Side chain replacements in a minibinder against a putative pre-16S rRNA nuclease

The target, a putative pre-16S rRNA nuclease from a Poribacteria bacterium: MSILGLDVGDIRIGIAISEDLLFAHPFQTIERIGVKKDIQNLCRVVTEKDVETIVIGLPKRLNGEIGIQAEKVQGFSRRLEKNTKAKIVFWDERLTTVEAERIFQTTATNRKKRRKKVVDQIAAVLILEGYLSRFHRPHNLPNNA

The starting minibinder, 81 residues long: DMREAVRIAREVLRELRPSETKEEFARRLVARLRERFGPENVPENPYVSPEGRLLIQFPDGDVLTLANVNRAHEYAEALRQ

Predicted complex (target, then binder):
Amino acid sequence: MSILGLDVGDIRIGIAISEDLLFAHPFQTIERIGVKKDIQNLCRVVTEKDVETIVIGLPKRLNGEIGIQAEKVQGFSRRLEKNTKAKIVFWDERLTTVEAERIFQTTATNRKKRRKKVVDQIAAVLILEGYLSRFHRPHNLPNNA
Amino acid sequence: DMREAVRIAREVLRELRPSETKEEFARRLVARLRERFGPENVPENPYVSPEGRLLIQFPDGDVLTLANVNRAHEYAEALRQ
Repeated sequence: MSILGLDVGDIRIGIAISEDLLFAHPFQTIERIGVKKDIQNLCRVVTEKDVETIVIGLPKRLNGEIGIQAEKVQGFSRRLEKNTKAKIVFWDERLTTVEAERIFQTTATNRKKRRKKVVDQIAAVLILEGYLSRFHRPHNLPNNA
Repeated sequence: DMREAVRIAREVLRELRPSETKEEFARRLVARLRERFGPENVPENPYVSPEGRLLIQFPDGDVLTLANVNRAHEYAEALRQ
């Protein structure tokens, strides 16, 4: 039983995972090649990791309004929902991308050749961490296998 | 290797002492990770925010975070059961 965090962008989808509902970490980045194929790729991950919930960052404007980017994410999510049994949950990601960039820039050892993918995965981790910290209570923690 | 990092982090969390602060927990976690993976592979200073975000960024780009470090004592109690 796992939960995914998704940072859905125009070019890439950052994926984070938590298999114990306590710790979250990067899992994968999907290079987007079309909504239908992107969803097929995501559904494979959902099946392989026995994902129960997909937390999708919703990039609202600072005032809470839904902008063009958030509408694109909602459209993608509606297509994904039709193709999986996993629960879809939106998480307000205002400032999450800015914080991911700040975190990435403040560490002297974080400069990798695939820097863009790392930032996308950090954003996904922050989305997933936010959900886990607010909606899962300790008494619902998974038992060790 | 992220599974190993998570395993270590769960162990360190399970050992949380009643008087341990989130900063002390974060330092102990980083120390344990540095012992296992080598100091060149684990940053000395994790990111800890007032809102409870704990994030450790490894040089290879991997990241480990705990759901809310301000609730670490609740999590530790749950892990011991």

The site has two adjoining parts. One is a target loop and strand running from Glu19 to Pro26, which offers acidic side chains, hydrophobic Leu22 and Phe23, and backbone groups available for hydrogen bonding. The other is a helical surface that includes target Ile103, Thr107, Ile122, Val125, Leu126 and Glu129. The starting binder meets the first part with helices 1 and 3 and the second with strands 1 and 2, while strand 3 bridges the two.

All structures and outcomes here come from computer predictions of the interface, and none has been measured. Each trial is compared with the template, meaning the best design so far.

Trial 1. R10H is disfavored by the calculation, so the starting design remains the template. Binder Arg10, in helix 1, forms a salt bridge with target Asp20, lies against Phe23 and hydrogen bonds to Asn144. Histidine is shorter and mostly uncharged, so it probably cannot sustain that ion pair, although the variant has no reliable pose in which to check.

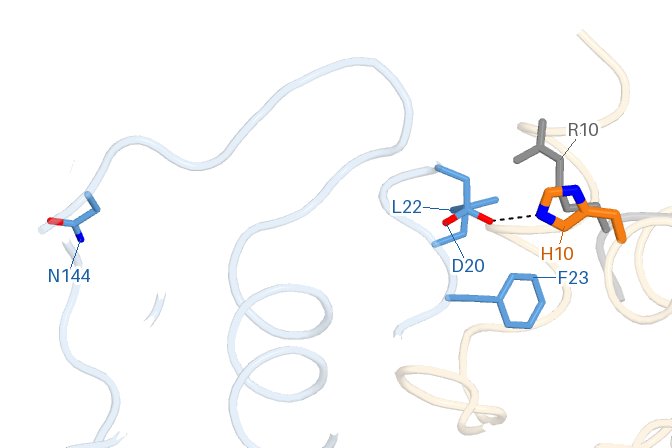
R10H beside target Asp20, Phe23 and Asn144, with the old side chain gray, the new one orange and target residues blue. Each close-up shows one of several predicted models, with close polar atoms joined by dashes; only those that persist from model to model count as bonds in the text.

Trial 2. With Q57F the modelled interface improves greatly, and this becomes the template. Binder Gln57, in strand 2, hydrogen bonds to target Thr107, whereas phenylalanine packs against Ile103, Thr107 and Ile122. Binder Tyr47 also gains contact with target Thr107, while binder Arg53 and Val63 stop packing against target Glu99 and Ile122, respectively. Covering this largely nonpolar patch with a ring appears to be worth much more than the hydrogen bond.

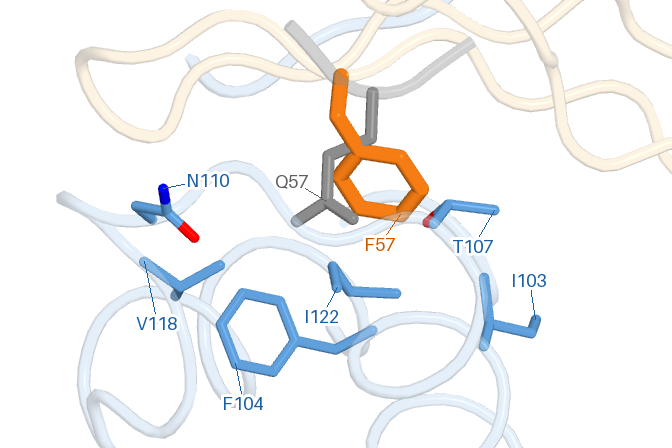
Q57F with target Ile103, Phe104, Thr107, Val118 and Ile122.

Trial 3. F57M/L64M is strongly disfavored and is dropped. In the template, binder Phe57 covers target Ile103, Thr107 and Ile122, and binder Leu64 in strand 3 rests on target Phe23. The variant cannot be placed with confidence. Methionine keeps both positions hydrophobic, which suggests that shape or rigidity matters at one or both.

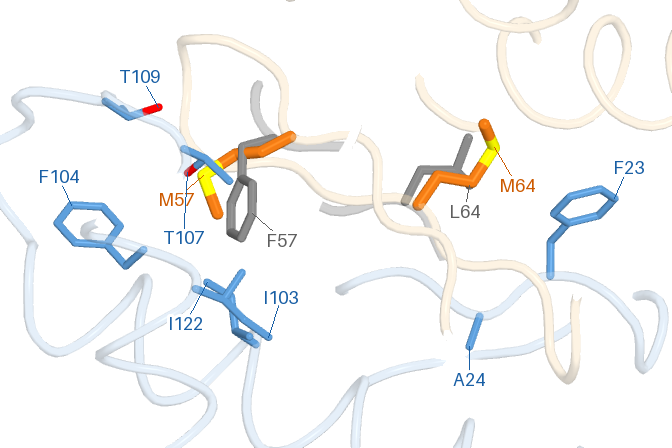
F57M/L64M with target Phe23, Ile103, Thr107 and Ile122.

Trial 4. M2L/V63Y makes the modelled interface deteriorate sharply, and the template stays. Binder Met2 in helix 1 touches target His25, while binder Val63 in strand 3 sits against target Pro26 and Val125. Tyrosine may be too bulky for that junction of strand and helix, but no dependable complex emerges and the replacements cannot be judged separately.

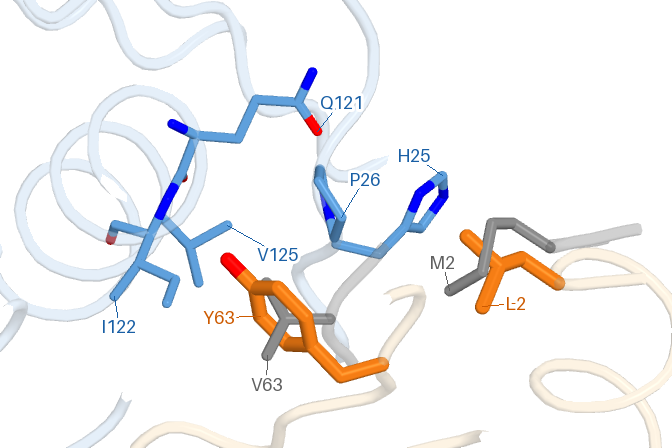
M2L/V63Y with target His25, Pro26, Ile122 and Val125.

Trial 5. The calculation strongly disfavors N68Y/Y75M, and neither replacement is kept. Binder Asn68, in the loop after strand 3, contacts target Ser133, and binder Tyr75 in helix 3 lies against target Leu22 and Pro138. The variant's placement is uncertain, so crowding in the loop and loss of the ring in the helix both remain possible causes.

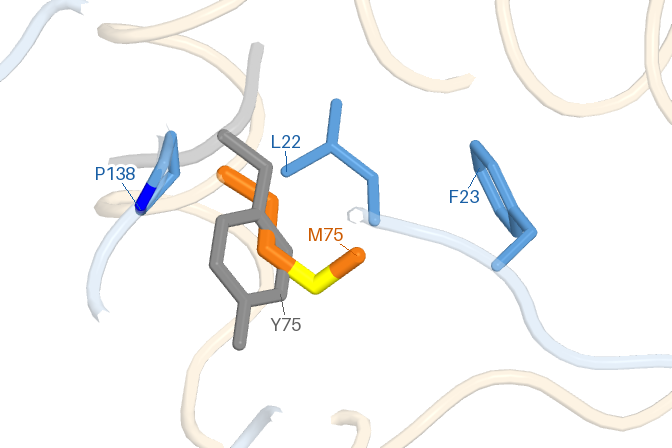
Y75M with target Leu22, Phe23 and Pro138.

Trial 6. E74F/Y75M is also strongly disfavored, leaving the template unchanged. In binder helix 3, Glu74 has no steady target contact, and phenylalanine there only grazes target Pro138. Binder Met75 keeps target Leu22 but loses Pro138. Elsewhere, binder Leu66 comes off target Leu22 and binder Glu51 approaches the like-charged target Glu99, though binder Arg53 gains packing against target Glu129. Y75M is shared with trial 5, which makes it a suspect, but it is never tested alone.

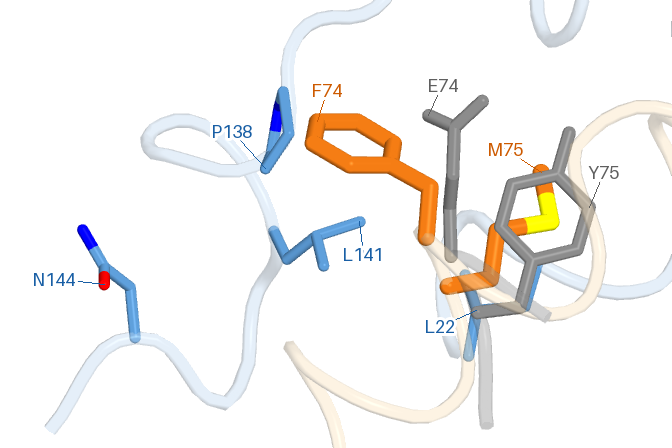
E74F/Y75M with target Leu22, Pro138 and Leu141.

Trial 7. With V6T the modelled interface deteriorates severely, so valine stays. Binder Val6, in helix 1, packs against target Phe23, and the threonine variant yields no trustworthy pose. Threonine has nearly the same shape but carries a hydroxyl in place of a methyl group. The likely problem is therefore polarity in the hydrophobic cluster around that target ring.

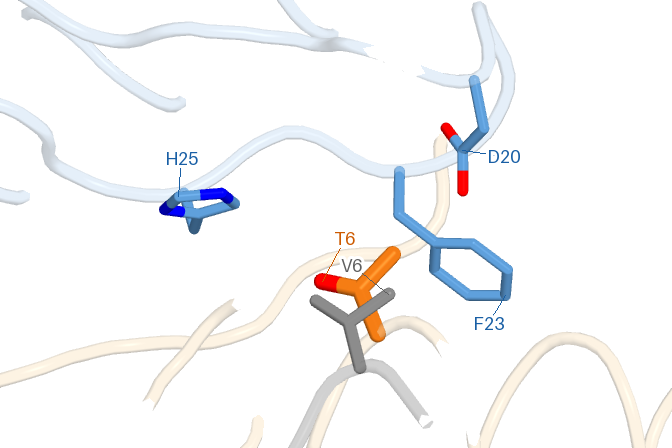
V6T with target Asp20, Phe23 and His25.

Trial 8. M2I/F57Q is heavily disfavored by the calculation and is discarded. It alters the binder residue lying on target His25 and removes the ring covering target Ile103, Thr107 and Ile122, and no confident arrangement results. Because F57Q undoes the large gain of trial 2, it plausibly explains much of the loss, although M2I may contribute.

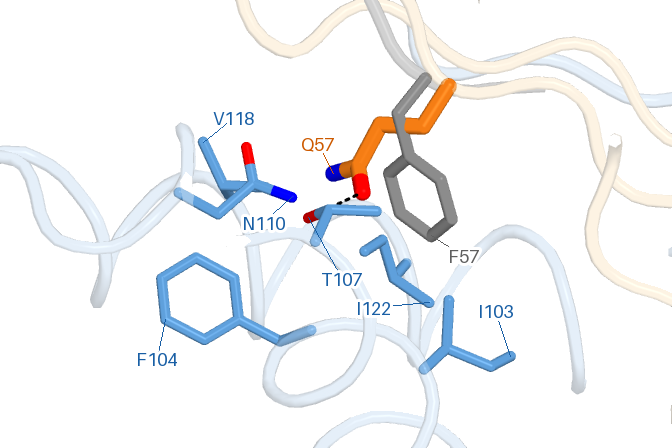
F57Q with target Ile103, Thr107 and Ile122.

Trial 9. L55M/A67S causes a large deterioration in the modelled interface and is not carried forward. Binder Leu55 in strand 2 only brushes target Ile103, Ile122 and Leu126, whereas methionine packs against Ile103. In the binder loop, Ala67 makes a backbone hydrogen bond with target Leu22 and touches Leu132; serine loses both and lies against target Glu129 and Ser133. Binder Glu51 again nears target Glu99, and binder Arg53 packs against target Glu129. A shifted loop with broken backbone pairing could explain the result, though neither replacement is isolated.

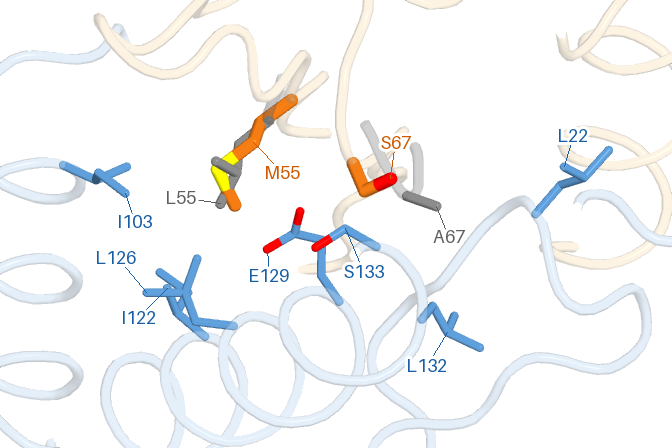
L55M/A67S with target Leu22, Ile103, Glu129, Leu132 and Ser133.

Trial 10. M2L/D62G is disfavored, and the template holds. Leucine at binder position 2 contacts target His25 as methionine does. Glycine in strand 3 gives up binder Asp62's faint contact with target Pro26. Binder Tyr47 also loses target Thr107, while binder Arg53 gains packing against target Glu129. These modest shifts offer no clear explanation, but glycine often destabilizes strands and may do so here.

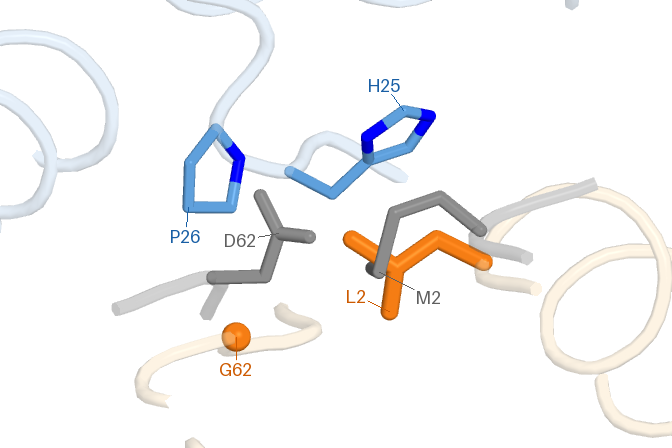
M2L/D62G with target His25 and Pro26.

Trial 11. Under L66Y/E74W the modelled interface deteriorates greatly, and both replacements are dropped. Binder Leu66 in strand 3 nestles against target Leu22 and Phe23, while binder Glu74 has no lasting target partner. The variant has no reliable placement. A larger side chain with a polar tip may fit poorly at position 66, but an effect of the tryptophan cannot be excluded.

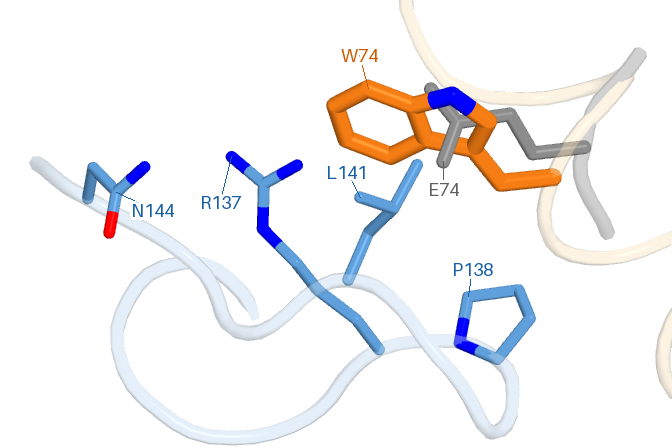
E74W with target Arg137, Pro138, Leu141 and Asn144.

Trial 12. T65A/L66M is favored by the calculation and becomes the template. In strand 3, binder Ala65 keeps threonine's backbone hydrogen bond with target Ala24 and its contact with Glu129, but gives up packing against Ala24 and Val125. Binder Met66 still covers target Leu22 and Phe23. Nearby, binder Ala67 gains packing against target Leu22, binder Asn68 gains a backbone hydrogen bond to target Ser133, and binder Tyr75 reaches target Leu141, while binder Leu79 leaves target Leu22. Together the replacements may let the strand and following loop settle more comfortably.

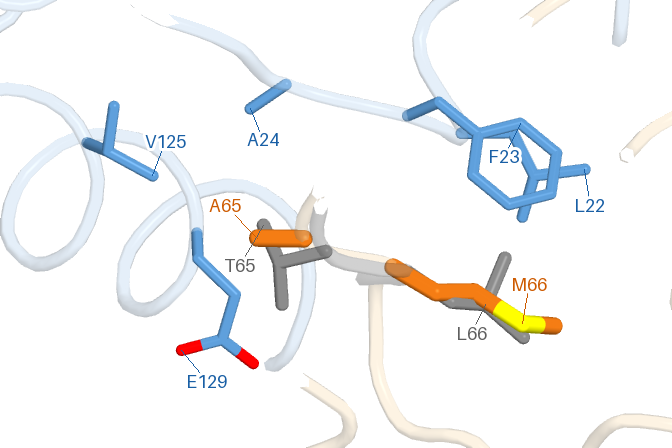
T65A/L66M with target Leu22, Phe23, Ala24, Val125 and Glu129.

Trial 13. E74D/Y75H leaves the modelled interface about level, so it is not adopted. In this template binder Glu74 touches target Pro138, a contact the shorter aspartate loses. Binder His75 retains tyrosine's packing against target Leu22 and His136, but neither the Leu141 contact nor the hydrogen bond to His136. Those peripheral contacts seem dispensable, and comparison with the Y75M variants hints that a ring is useful here.

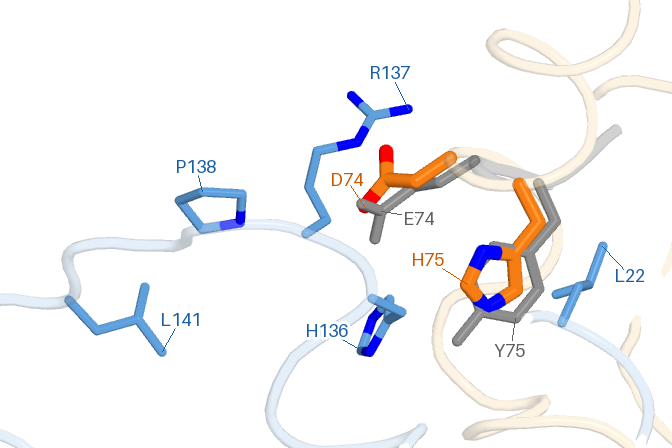
E74D/Y75H with target Leu22, His136, Pro138 and Leu141.

Trial 14. Q81H is neither favored nor disfavored, and glutamine stays. This is the binder's last residue, and neither side chain makes steady contact with the target. A polar swap at an uninvolved chain end would be expected to matter little.

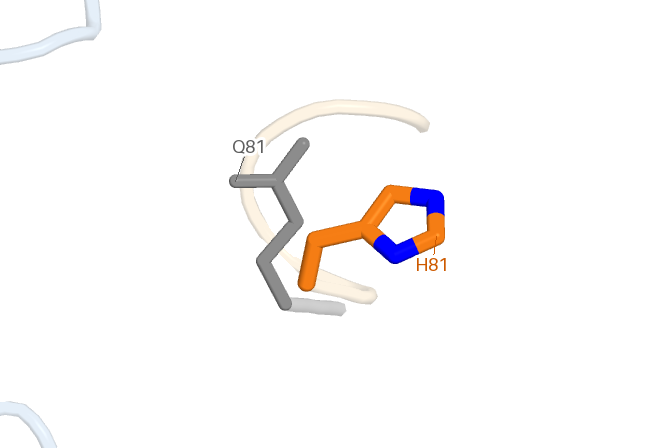
Q81H, with no target residue near enough to be drawn.

Trial 15. The calculation strongly disfavors A65E, so alanine is retained. Binder Ala65 pairs through its backbone with target Ala24 and lies against Glu129. Glutamate would bring extra bulk and a negative charge next to that acidic target residue. Repulsion or crowding is a reasonable inference, though the variant's pose is too uncertain to show either.

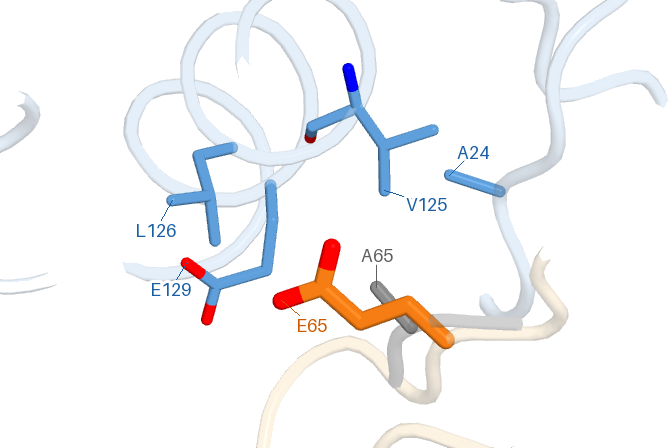
A65E with target Ala24, Val125, Leu126 and Glu129.

Trial 16. Y47I makes no appreciable difference to the modelled interface, and the template is unchanged. Binder Tyr47 in strand 1 rests on target Ile103, and isoleucine does the same, although binder Tyr75 loses target Leu141 elsewhere. Nonpolar contact seems sufficient at position 47, with no evident need for the ring or hydroxyl.

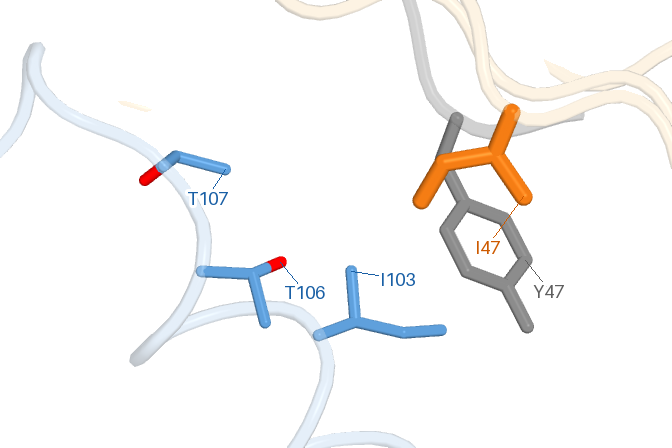
Y47I with target Ile103, Thr106 and Thr107.

Trial 17. Y47M/D60Q comes out about even in the calculation and is not kept. Methionine at binder position 47 also maintains contact with target Ile103, consistent with a tolerant position. In a binder loop, Asp60 only skims target Arg114, and glutamine there has no steady contact, so little appears to be given up.

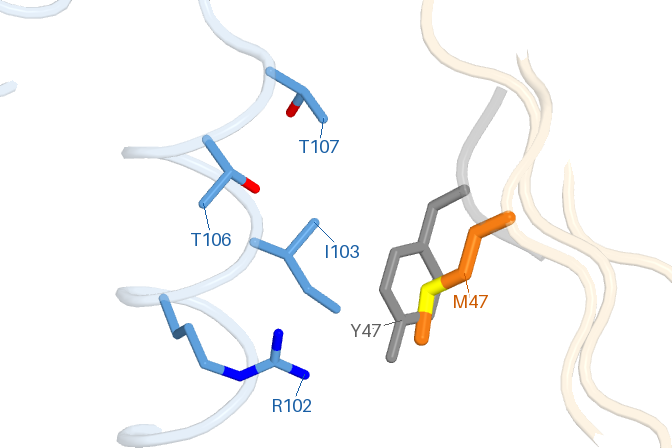
Y47M with target Arg102, Ile103, Thr106 and Thr107.

Trial 18. With P43V/D60N the modelled interface improves, giving a new template. Binder Pro43 and Asp60, both in loops, make marginal contact with target Thr109 and Arg114, respectively, and neither new side chain touches the target consistently. The contacts do not explain the gain. Altered loop geometry or the removal of a negative charge might help, but neither replacement can be credited individually.

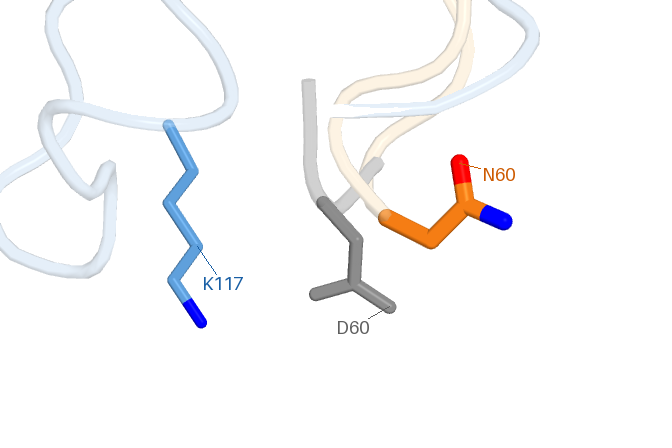
D60N with target Lys117.

Trial 19. R53F/A65I is strongly disfavored, and the template stands. Binder Arg53 in strand 2 lies against target Leu126 and forms a salt bridge with Glu129; phenylalanine touches both but cannot pair with the charge. Binder Ile65 keeps the backbone bond to target Ala24 while trading Glu129 for Val125. Binder Leu55 loses target Leu126, binder Ala67 loses its packing against target Leu22 and Leu132, and binder Glu51 approaches target Glu99. The missing salt bridge and added bulk in strand 3 may both contribute.

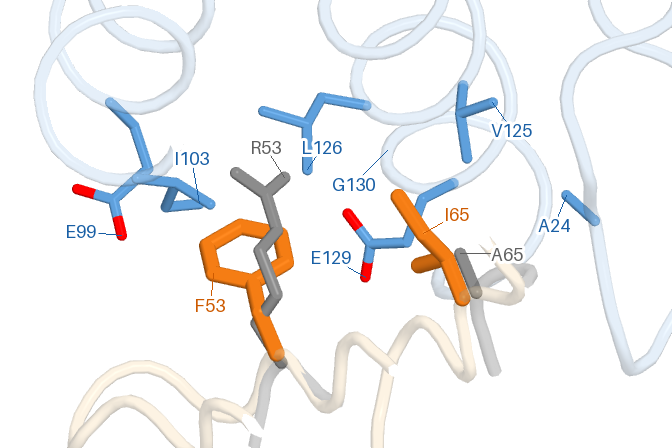
R53F/A65I with target Ala24, Glu99, Val125, Leu126 and Glu129.

The best design overall is the template from trial 18, which carries P43V/Q57F/D60N/T65A/L66M. The calculation favors it greatly over the start and predicts its interface with confidence, though whether it really binds is unknown.

Its sequence: DMREAVRIAREVLRELRPSETKEEFARRLVARLRERFGPENVVENPYVSPEGRLLIFFPNGDVLAMANVNRAHEYAEALRQ

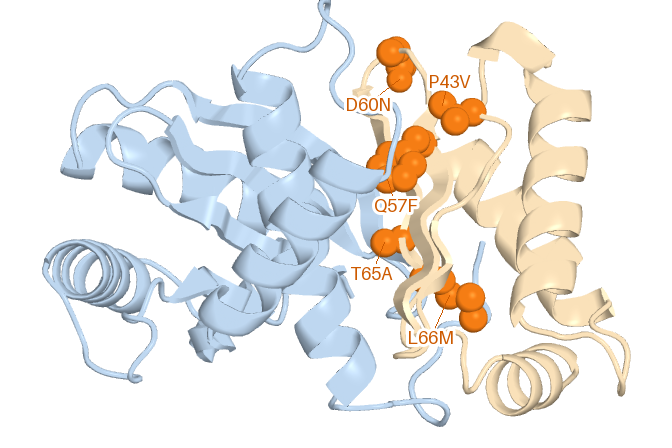
The whole final complex, with the target pale blue, the binder pale orange and side chains that differ from the start as orange spheres.

For this target, the predictions favor a binder that covers both hydrophobic patches and pairs with the backbone beside them. At target Ile103 and Thr107, they favor phenylalanine at binder position 57, the only gain traced to a single replacement. Binder Leu55 adds packing nearby, and position 47 accepts tyrosine, isoleucine or methionine. Around target Leu22 and Phe23, the favored arrangement is a nonpolar cluster of binder Val6, Ala9, Leu64 and Met66, probably with a ring at position 75.

The backbone pairing runs from binder positions 65 and 67 to target Ala24 and Leu22, and the best design has small, nonpolar alanine at both. The target's acidic residues are met by arginines, with binder Arg3, Arg10 and Arg53 facing target Glu19, Asp20 and Glu129, respectively. Of these, only Arg10 is tested alone.

The predictions argue directly against threonine at binder position 6, histidine at 10 and glutamate at 65. With less certainty, because the replacements come in pairs, they also argue against tyrosine at 63, 66 or 68, glycine at 62, serine at 67, methionine at 57 or 75, and combining loss of the Arg53 charge with a bulkier residue at 65.